# Nanobody design against a Chitinophagales anti-sigma factor

Target, an anti-sigma factor from a Chitinophagales bacterium (possibly a single domain): MTKTITQDNLIRYIYNELSAEEASLIEEALKADWESKELYEQLLDSKSQLDKVALQPKKILIDTILAYSRDTAPMEHSL

Starting nanobody, numbered sequentially rather than by an antibody scheme: EVQLLESGGGLVQPGGSLRLSCAASGRTSIIQAMGWFRQAPGKGREFVATINWDGSTTYYGDSVKGRFTISRDNSKNTAYLQMNSLRAEDTAVYYCAASTLPATPLTREDDYDYWGQGTQVTVSS

Predicted starting complex, target first:
């Protein structure tokens, strides 16, 4: 199976939306791939900021994180 | 970016008790679990205990189960290890560790990303 970790997979891992088998693969890949690890930590920081305004439904929070993490440009029309 | 500071080590008699503290500072938003390992002279690091950051789940090494209790206070970003019924074989440097992974049980050194400098616990009469 590929060693590539996607941002979507990491967000699903953070919110316990992966199977135990999938989660184990993510955990092992994070130990081996520093780039994926950095992305994961950025996502944890983002989640921590969003949890501070944590009246949002879980789905909306996940979608917000995906939109935010995909967009690094200051001029973005969608989230 | 995460820094861990252990305290509470020292000299204690067999059968005694000691409480270790580990304060986390810096980028604590990424911490998902904290744990303790120990290293006796001439040995590798041995898993002692781990706790999920939300406090819901704990795991213990077989050699300390029933004698040690791990706990945490998130308002202080601090984990504690209560060590009771201490024995000579508990003599070691105790290391605090933090992981960006939730505890499922995180019993291996490579499950942990951040480490303290260690605190000496000596059990001797």
């Amino acid at each position: 199976m590929t060693k590539t970790i996607t941002q979507d997979n990491l967000i699903r891992y953070i919110y316990n939306e992966l199977s135990a088998e999938e989660a184990s693969l993510i955990e092992e890949a994070l130990k081996a791939d520093w780039e994926s690890k950095e992305l994961y930590e950025q996502l944890l920081d983002s989640k921590s900021q969003l949890d501070k305004v944590a009246l949002q439904p879980k789905k909306i929070l996940i979608d917000t994180i995906l939109a935010y993490s995909r967009d690094t440009a200051p001029m973005e029309h969608s989230l | 970016e995460v820094q861990l500071l252990e305290s509470g080590g020292g000299l204690v008699q067999p059968g005694g008790s000691l409480r270790l503290s580990c304060a986390a500072s810096g980028r604590t938003s990424i911490i998902q679990a904290m744990g303790w390992f120990r290293q006796a002279p001439g040995k590798g690091r041995e898993f002692v205990a781990t706790i999920n950051w939300d406090g819901s789940t704990t795991y213990y090494g077989d050699s300390v189960k029933g004698r040690f209790t791990i706990s945490r206070d998130n308002s202080k970003n601090t984990a504690y290890l209560q060590m009771n019924s201490l024995r000579a074989e508990d003599t070691a440097v105790y290391y605090c560790a933090a992981s960006t992974l939730p505890a499922t049980p995180l019993t291996r050194e490579d499950d942990y990303d951040y480490w303290g400098q260690g605190t000496q616990v000596t059990v001797s009469s």

All structures and effects below came from computational prediction, not measurement, and real binding may differ.

## T100W

T100W, in CDR3, was expected to reduce affinity relative to the starting design, the first incumbent. Thr100 had rested against the target's Lys37, Tyr40 and Glu41, with a hydrogen bond to Lys37 and a backbone hydrogen bond to Tyr40. The mutant could not be placed reliably on the target, perhaps because tryptophan was too bulky for this spot.

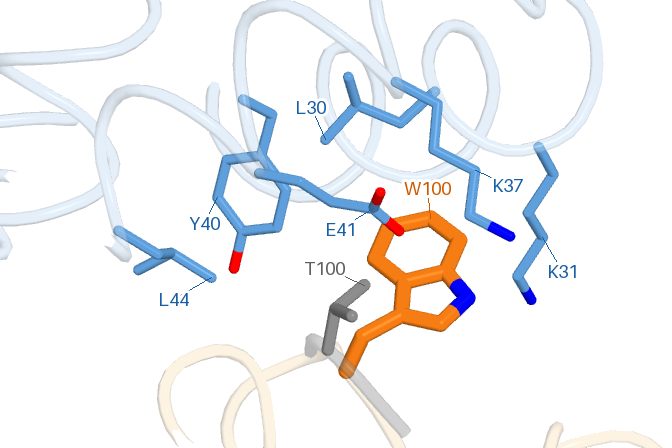
T100W near target Lys37, Tyr40 and Glu41, with the old side chain gray, the new one orange and target residues blue. These views use one predicted model apiece and draw its polar contacts as dashes; the text goes by what most predictions agree on, which may be fewer bonds.

## Y114I

The CDR3 replacement Y114I gave a poorer predicted binder. Tyr114 had hydrogen-bonded to the target's Glu41, and no dependable binding mode emerged with isoleucine. Losing both the flat ring and its polar group may have been responsible.

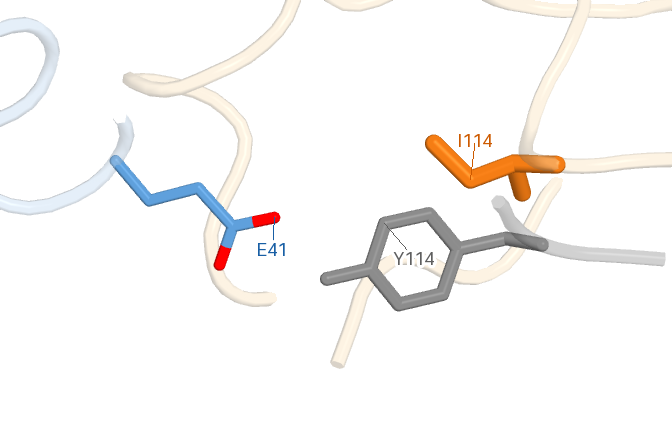
Y114I beside target Glu41.

## S29Y

With S29Y in CDR1, the nanobody was predicted to bind more weakly. Ser29 had formed a hydrogen bond to the target's Asp45, whereas the mutant's position on the target was uncertain. Tyrosine also has a hydroxyl, but probably held it too far from the backbone to stand in for serine.

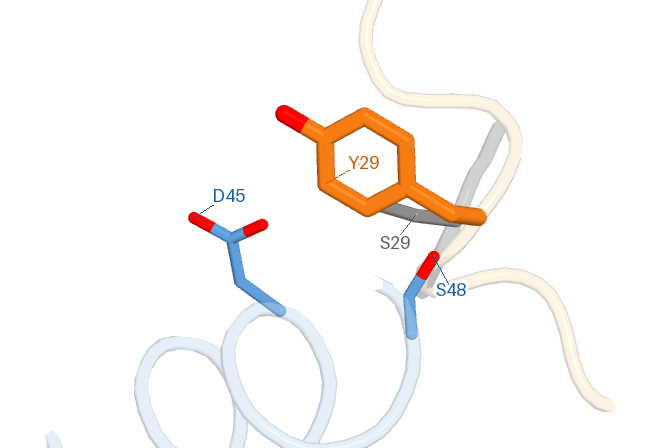
S29Y near target Asp45 and Ser48.

## T104R

T104R, in CDR3, left predicted affinity about the same. Thr104 had only grazed the target's Glu27, while arginine lay against it and formed a salt bridge. The binder's Tyr114 lost its hydrogen bond to target Glu41, which may have offset the gain. The starting design remained the incumbent.

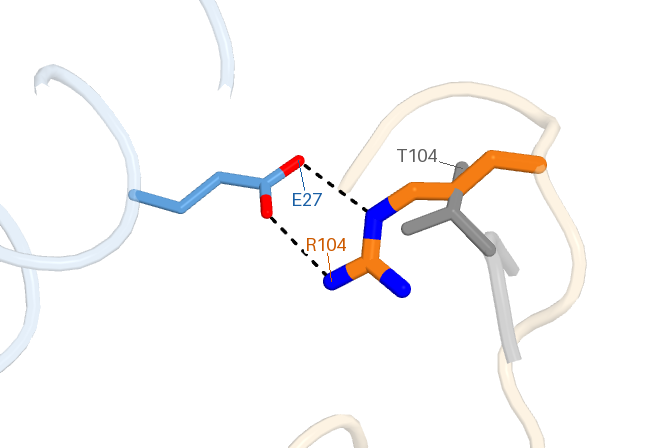
T104R beside target Glu27.

## D113F

The mutant carrying D113F in CDR3 was a better predicted binder and became the incumbent. Asp113 had formed a salt bridge with the target's Lys37. Phenylalanine instead nestled against Leu30, Lys31 and Lys37 of the target. A lysine is a hydrocarbon chain up to its charged tip, so these residues plausibly offered a nonpolar patch worth more than the exposed ion pair.

Other contacts shifted too. The binder's Tyr114 gained a hydrogen bond to target Lys37, and its Thr100 gained one to Glu41 while packing less against Lys37 and Tyr40. In CDR1, Ile30 came to rest on target Asp45, and Arg27 lost its salt bridge to that residue.

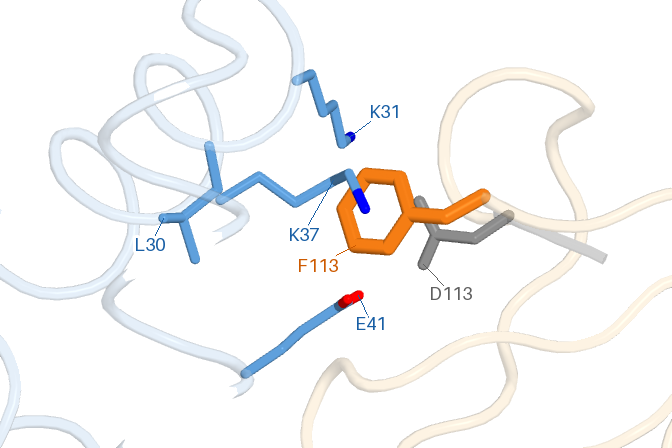
D113F among target Leu30, Lys31 and Lys37.

## Y114H

Y114H was predicted to bind about as tightly as the incumbent and was not kept. Tyr114 now hydrogen-bonded to the target's Lys37 and Glu41 and also leaned on Glu41. Histidine retained only the hydrogen bond to Glu41. Set beside the isoleucine result, this suggested that an aromatic ring with a polar group was sufficient.

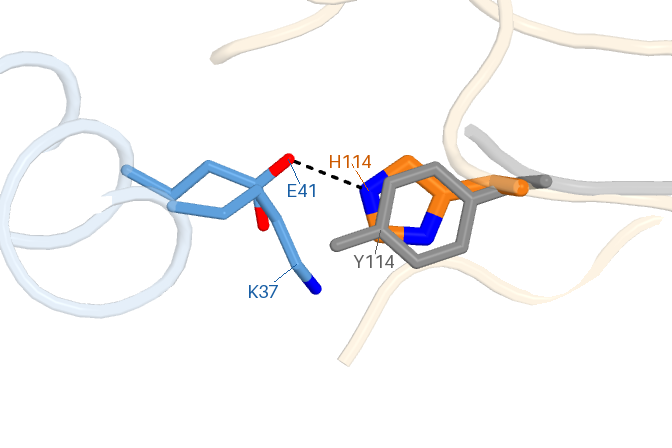
Y114H near target Lys37 and Glu41.

## T100I

T100I was expected to enhance affinity and was carried forward alongside D113F. Isoleucine gave up threonine's hydrogen bond to the target's Glu41, but kept the packing there and the backbone hydrogen bond to Tyr40, and added packing against Tyr40. Branched like threonine but nonpolar, it probably improved the fit without tryptophan's bulk. Elsewhere, the binder's Arg27 regained its salt bridge to target Asp45, while its Ile30 and Tyr114 stopped packing against Asp45 and Glu41, respectively.

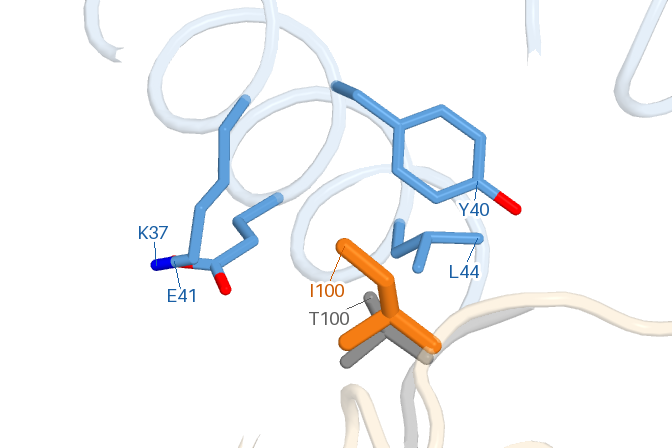
T100I near target Lys37, Tyr40, Glu41 and Leu44.

## D110Y

Predicted binding was much weaker with D110Y in CDR3. Asp110 had sat against the target's Lys31 and formed a salt bridge with it, whereas tyrosine hardly reached that lysine. Unlike the ring at binder position 113, this one found no substantial packing to make up for the lost charge pair.

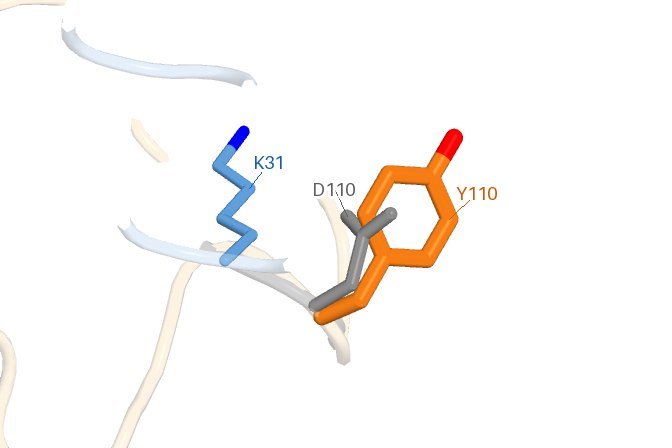
D110Y near target Lys31, with the old binder laid onto the new pose.

## S29R

S29R was expected to reduce affinity sharply. Rather than pairing with the target's Asp45, serine's hydrogen-bond partner, arginine lay against Ser48 and brought its positive charge close to Lys52. The binder also lost the salt bridge from Arg27 to target Asp45 and the packing of Asp110 on target Lys31. The extra length likely disturbed the fit, possibly compounded by charge repulsion.

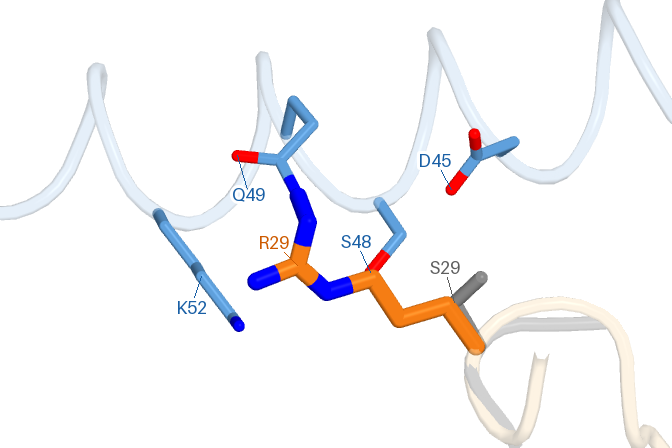
S29R near target Asp45, Ser48 and Lys52.

## S29L

S29L produced a far poorer predicted binder. Leucine traded serine's hydrogen bond to target Asp45 for contact with Ser48, and the binder's Arg27 and Asp110 suffered the same losses as in S29R. Since leucine is neutral, repulsion could not be the common cause. The three replacements together pointed to a need for a small hydrogen-bonding side chain.

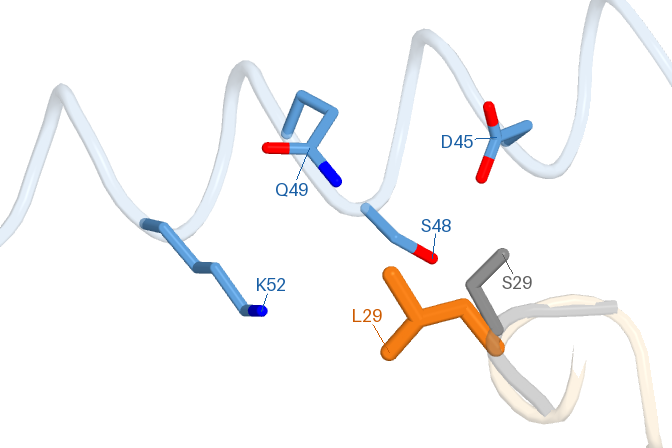
S29L near target Asp45, Ser48 and Lys52.

## R27L

The CDR1 mutant R27L was predicted to bind much more weakly. The binder's Arg27 had rested on target Glu41 and formed salt bridges with Glu41 and Asp45. With leucine there was no trustworthy model of the complex, so the contacts could not establish what caused the drop.

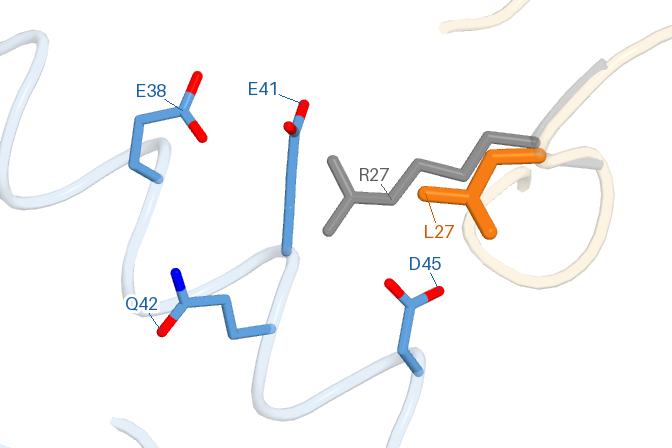
R27L near target Glu41 and Asp45, with the mutant laid onto the earlier design's pose.

## D110W

D110W was expected to reduce affinity. Like tyrosine, tryptophan made only glancing contact with the target's Lys31, giving up aspartate's packing and salt bridge. A second aromatic replacement with this pattern strengthened the inference that the position favored a negative charge.

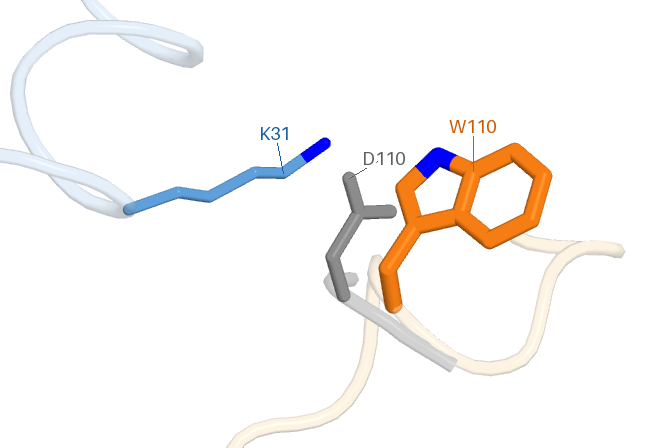
D110W near target Lys31.

## P102M

With P102M in CDR3, the nanobody was predicted to bind more tightly, and this mutant became the incumbent. Pro102 had rested on the target's Tyr13. Methionine kept that contact, reached Ile14 and made a backbone hydrogen bond to Tyr13. Its flexible nonpolar side chain probably suited this hydrophobic pair, and removing proline also freed a backbone NH. The binder's Leu101 gained packing on target Leu30 and its Arg27 on Asp45, while its Asp110 no longer packed on Lys31.

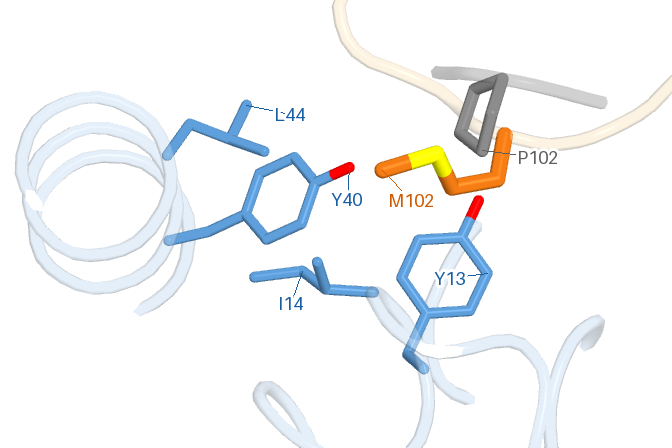
P102M near target Tyr13, Ile14, Tyr40 and Leu44.

## L101A

A large fall in predicted affinity followed L101A in CDR3. Leu101 had packed against the target's Glu27 and Leu30, but alanine merely brushed Tyr13, Glu27 and Tyr40. The binder's Ile100 gained contact with target Lys37, and its Arg27 lost packing on Asp45. The lone methyl group probably left empty the space that leucine had filled.

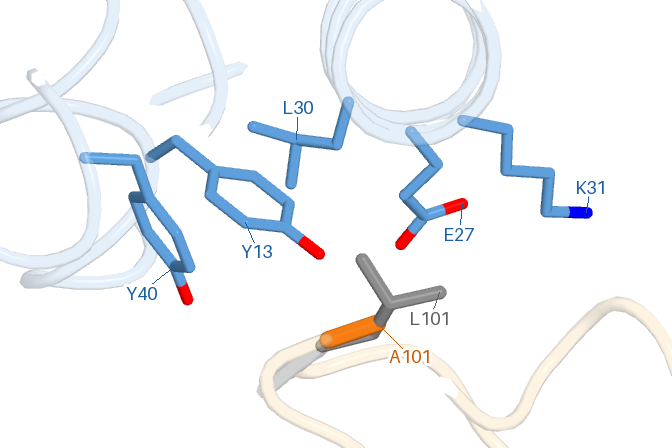
L101A among target Tyr13, Glu27, Leu30 and Tyr40.

## Y114Q

Y114Q was a much poorer predicted binder. Tyr114 had hydrogen-bonded to the target's Lys37 and Glu41, and the mutant could not be positioned with any certainty. Glutamine can form hydrogen bonds, so polarity alone seemed insufficient: the ring shared by tyrosine and histidine probably mattered as well.

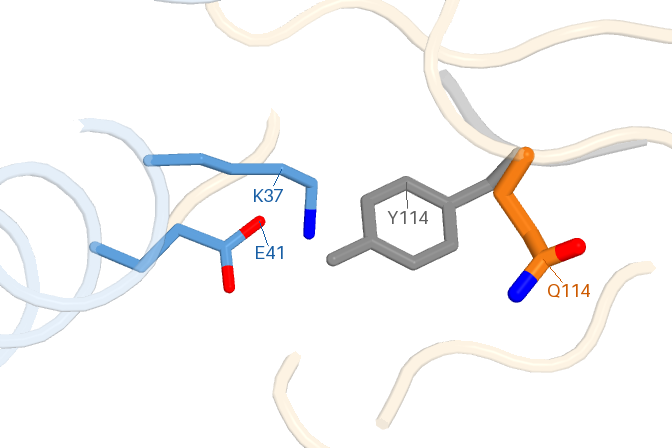
Y114Q near target Lys37 and Glu41, with the mutant laid onto the earlier design's pose.

## R27K

R27K made little difference to predicted affinity and was not adopted. The binder's arginine had packed against and formed salt bridges with target Glu41 and Asp45, while lysine only skimmed Glu41. Those salt bridges apparently contributed less than their appearance suggested.

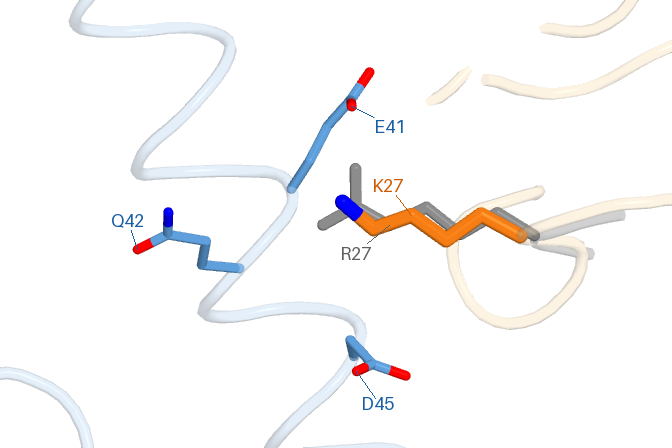
R27K near target Glu41 and Asp45.

## R27P

Predicted binding was essentially unchanged by R27P, and the incumbent stayed. Proline lost arginine's contacts with target Glu41 and Asp45 and made no lasting ones of its own, so positive charge seemed dispensable here. The contacts did not explain why leucine had fared so poorly, although it had been tried before P102M was introduced.

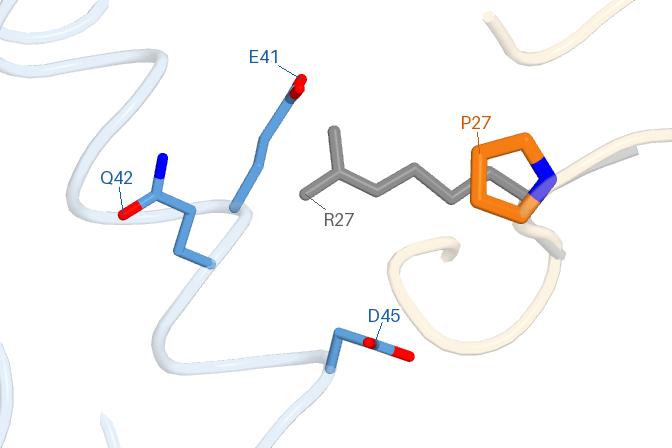
R27P near target Glu41 and Asp45.

## A103R

The CDR3 replacement A103R was expected to enhance affinity and was kept. Ala103 had scarcely contacted the target's Tyr13 and Glu27, while arginine lay along Glu27 and formed a salt bridge with it. The new charge sat near target Lys31, but the binder's Arg108 was no longer close to that lysine, so one like-charge encounter replaced another. T104R had also reached target Glu27, in the starting design, without a predicted benefit. The gain may therefore have depended on the arginine's position or on the replacements already present.

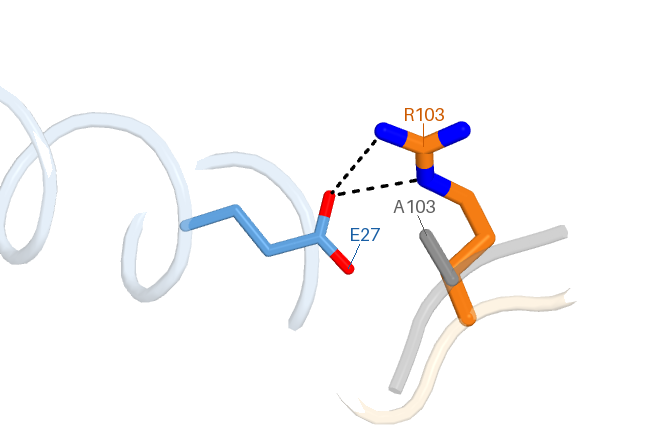
A103R beside target Glu27.

## Final design

The best design carried T100I+P102M+A103R+D113F, all in CDR3. It was predicted to bind far more tightly than the starting nanobody, and its interface was modelled with confidence.

Final sequence: EVQLLESGGGLVQPGGSLRLSCAASGRTSIIQAMGWFRQAPGKGREFVATINWDGSTTYYGDSVKGRFTISRDNSKNTAYLQMNSLRAEDTAVYYCAASILMRTPLTREDDYFYWGQGTQVTVSS

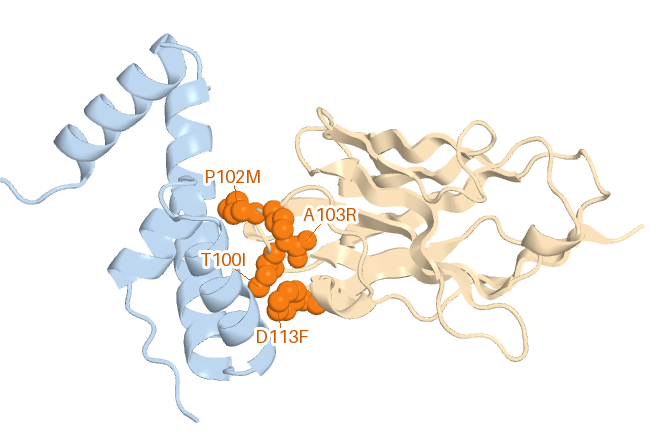
The final complex, with the target pale blue, the binder pale orange and side chains that differ from the start as orange spheres.

## What the predictions favored for this target

On this helical, highly charged surface, the predictions favored well-fitted nonpolar side chains in CDR3. These were the binder's compact Ile100 against target Tyr40 and Glu41, Leu101 against Glu27, flexible Met102 against Tyr13 and Ile14, and aromatic Phe113 against Leu30, Lys31 and Lys37.

Polar contacts were favored at specific places: the binder's Arg103 opposite target Glu27, acidic Asp110 opposite Lys31, small Ser29 bonded to Asp45, and tyrosine or histidine at binder position 114 bonded to Glu41. The binder's Ile30 and Gln32 also packed on target Leu44, and its Asp111 paired with Lys31, but these positions were never varied. Binder position 27 tolerated lysine and proline, despite arginine's salt bridges to target Glu38 and Glu41 in the final model.

In the binder, the predictions argued against larger residues at 29, leucine at 27, tryptophan at 100, trimming 101 to alanine, aromatic rings at 110 and removing the ring at 114.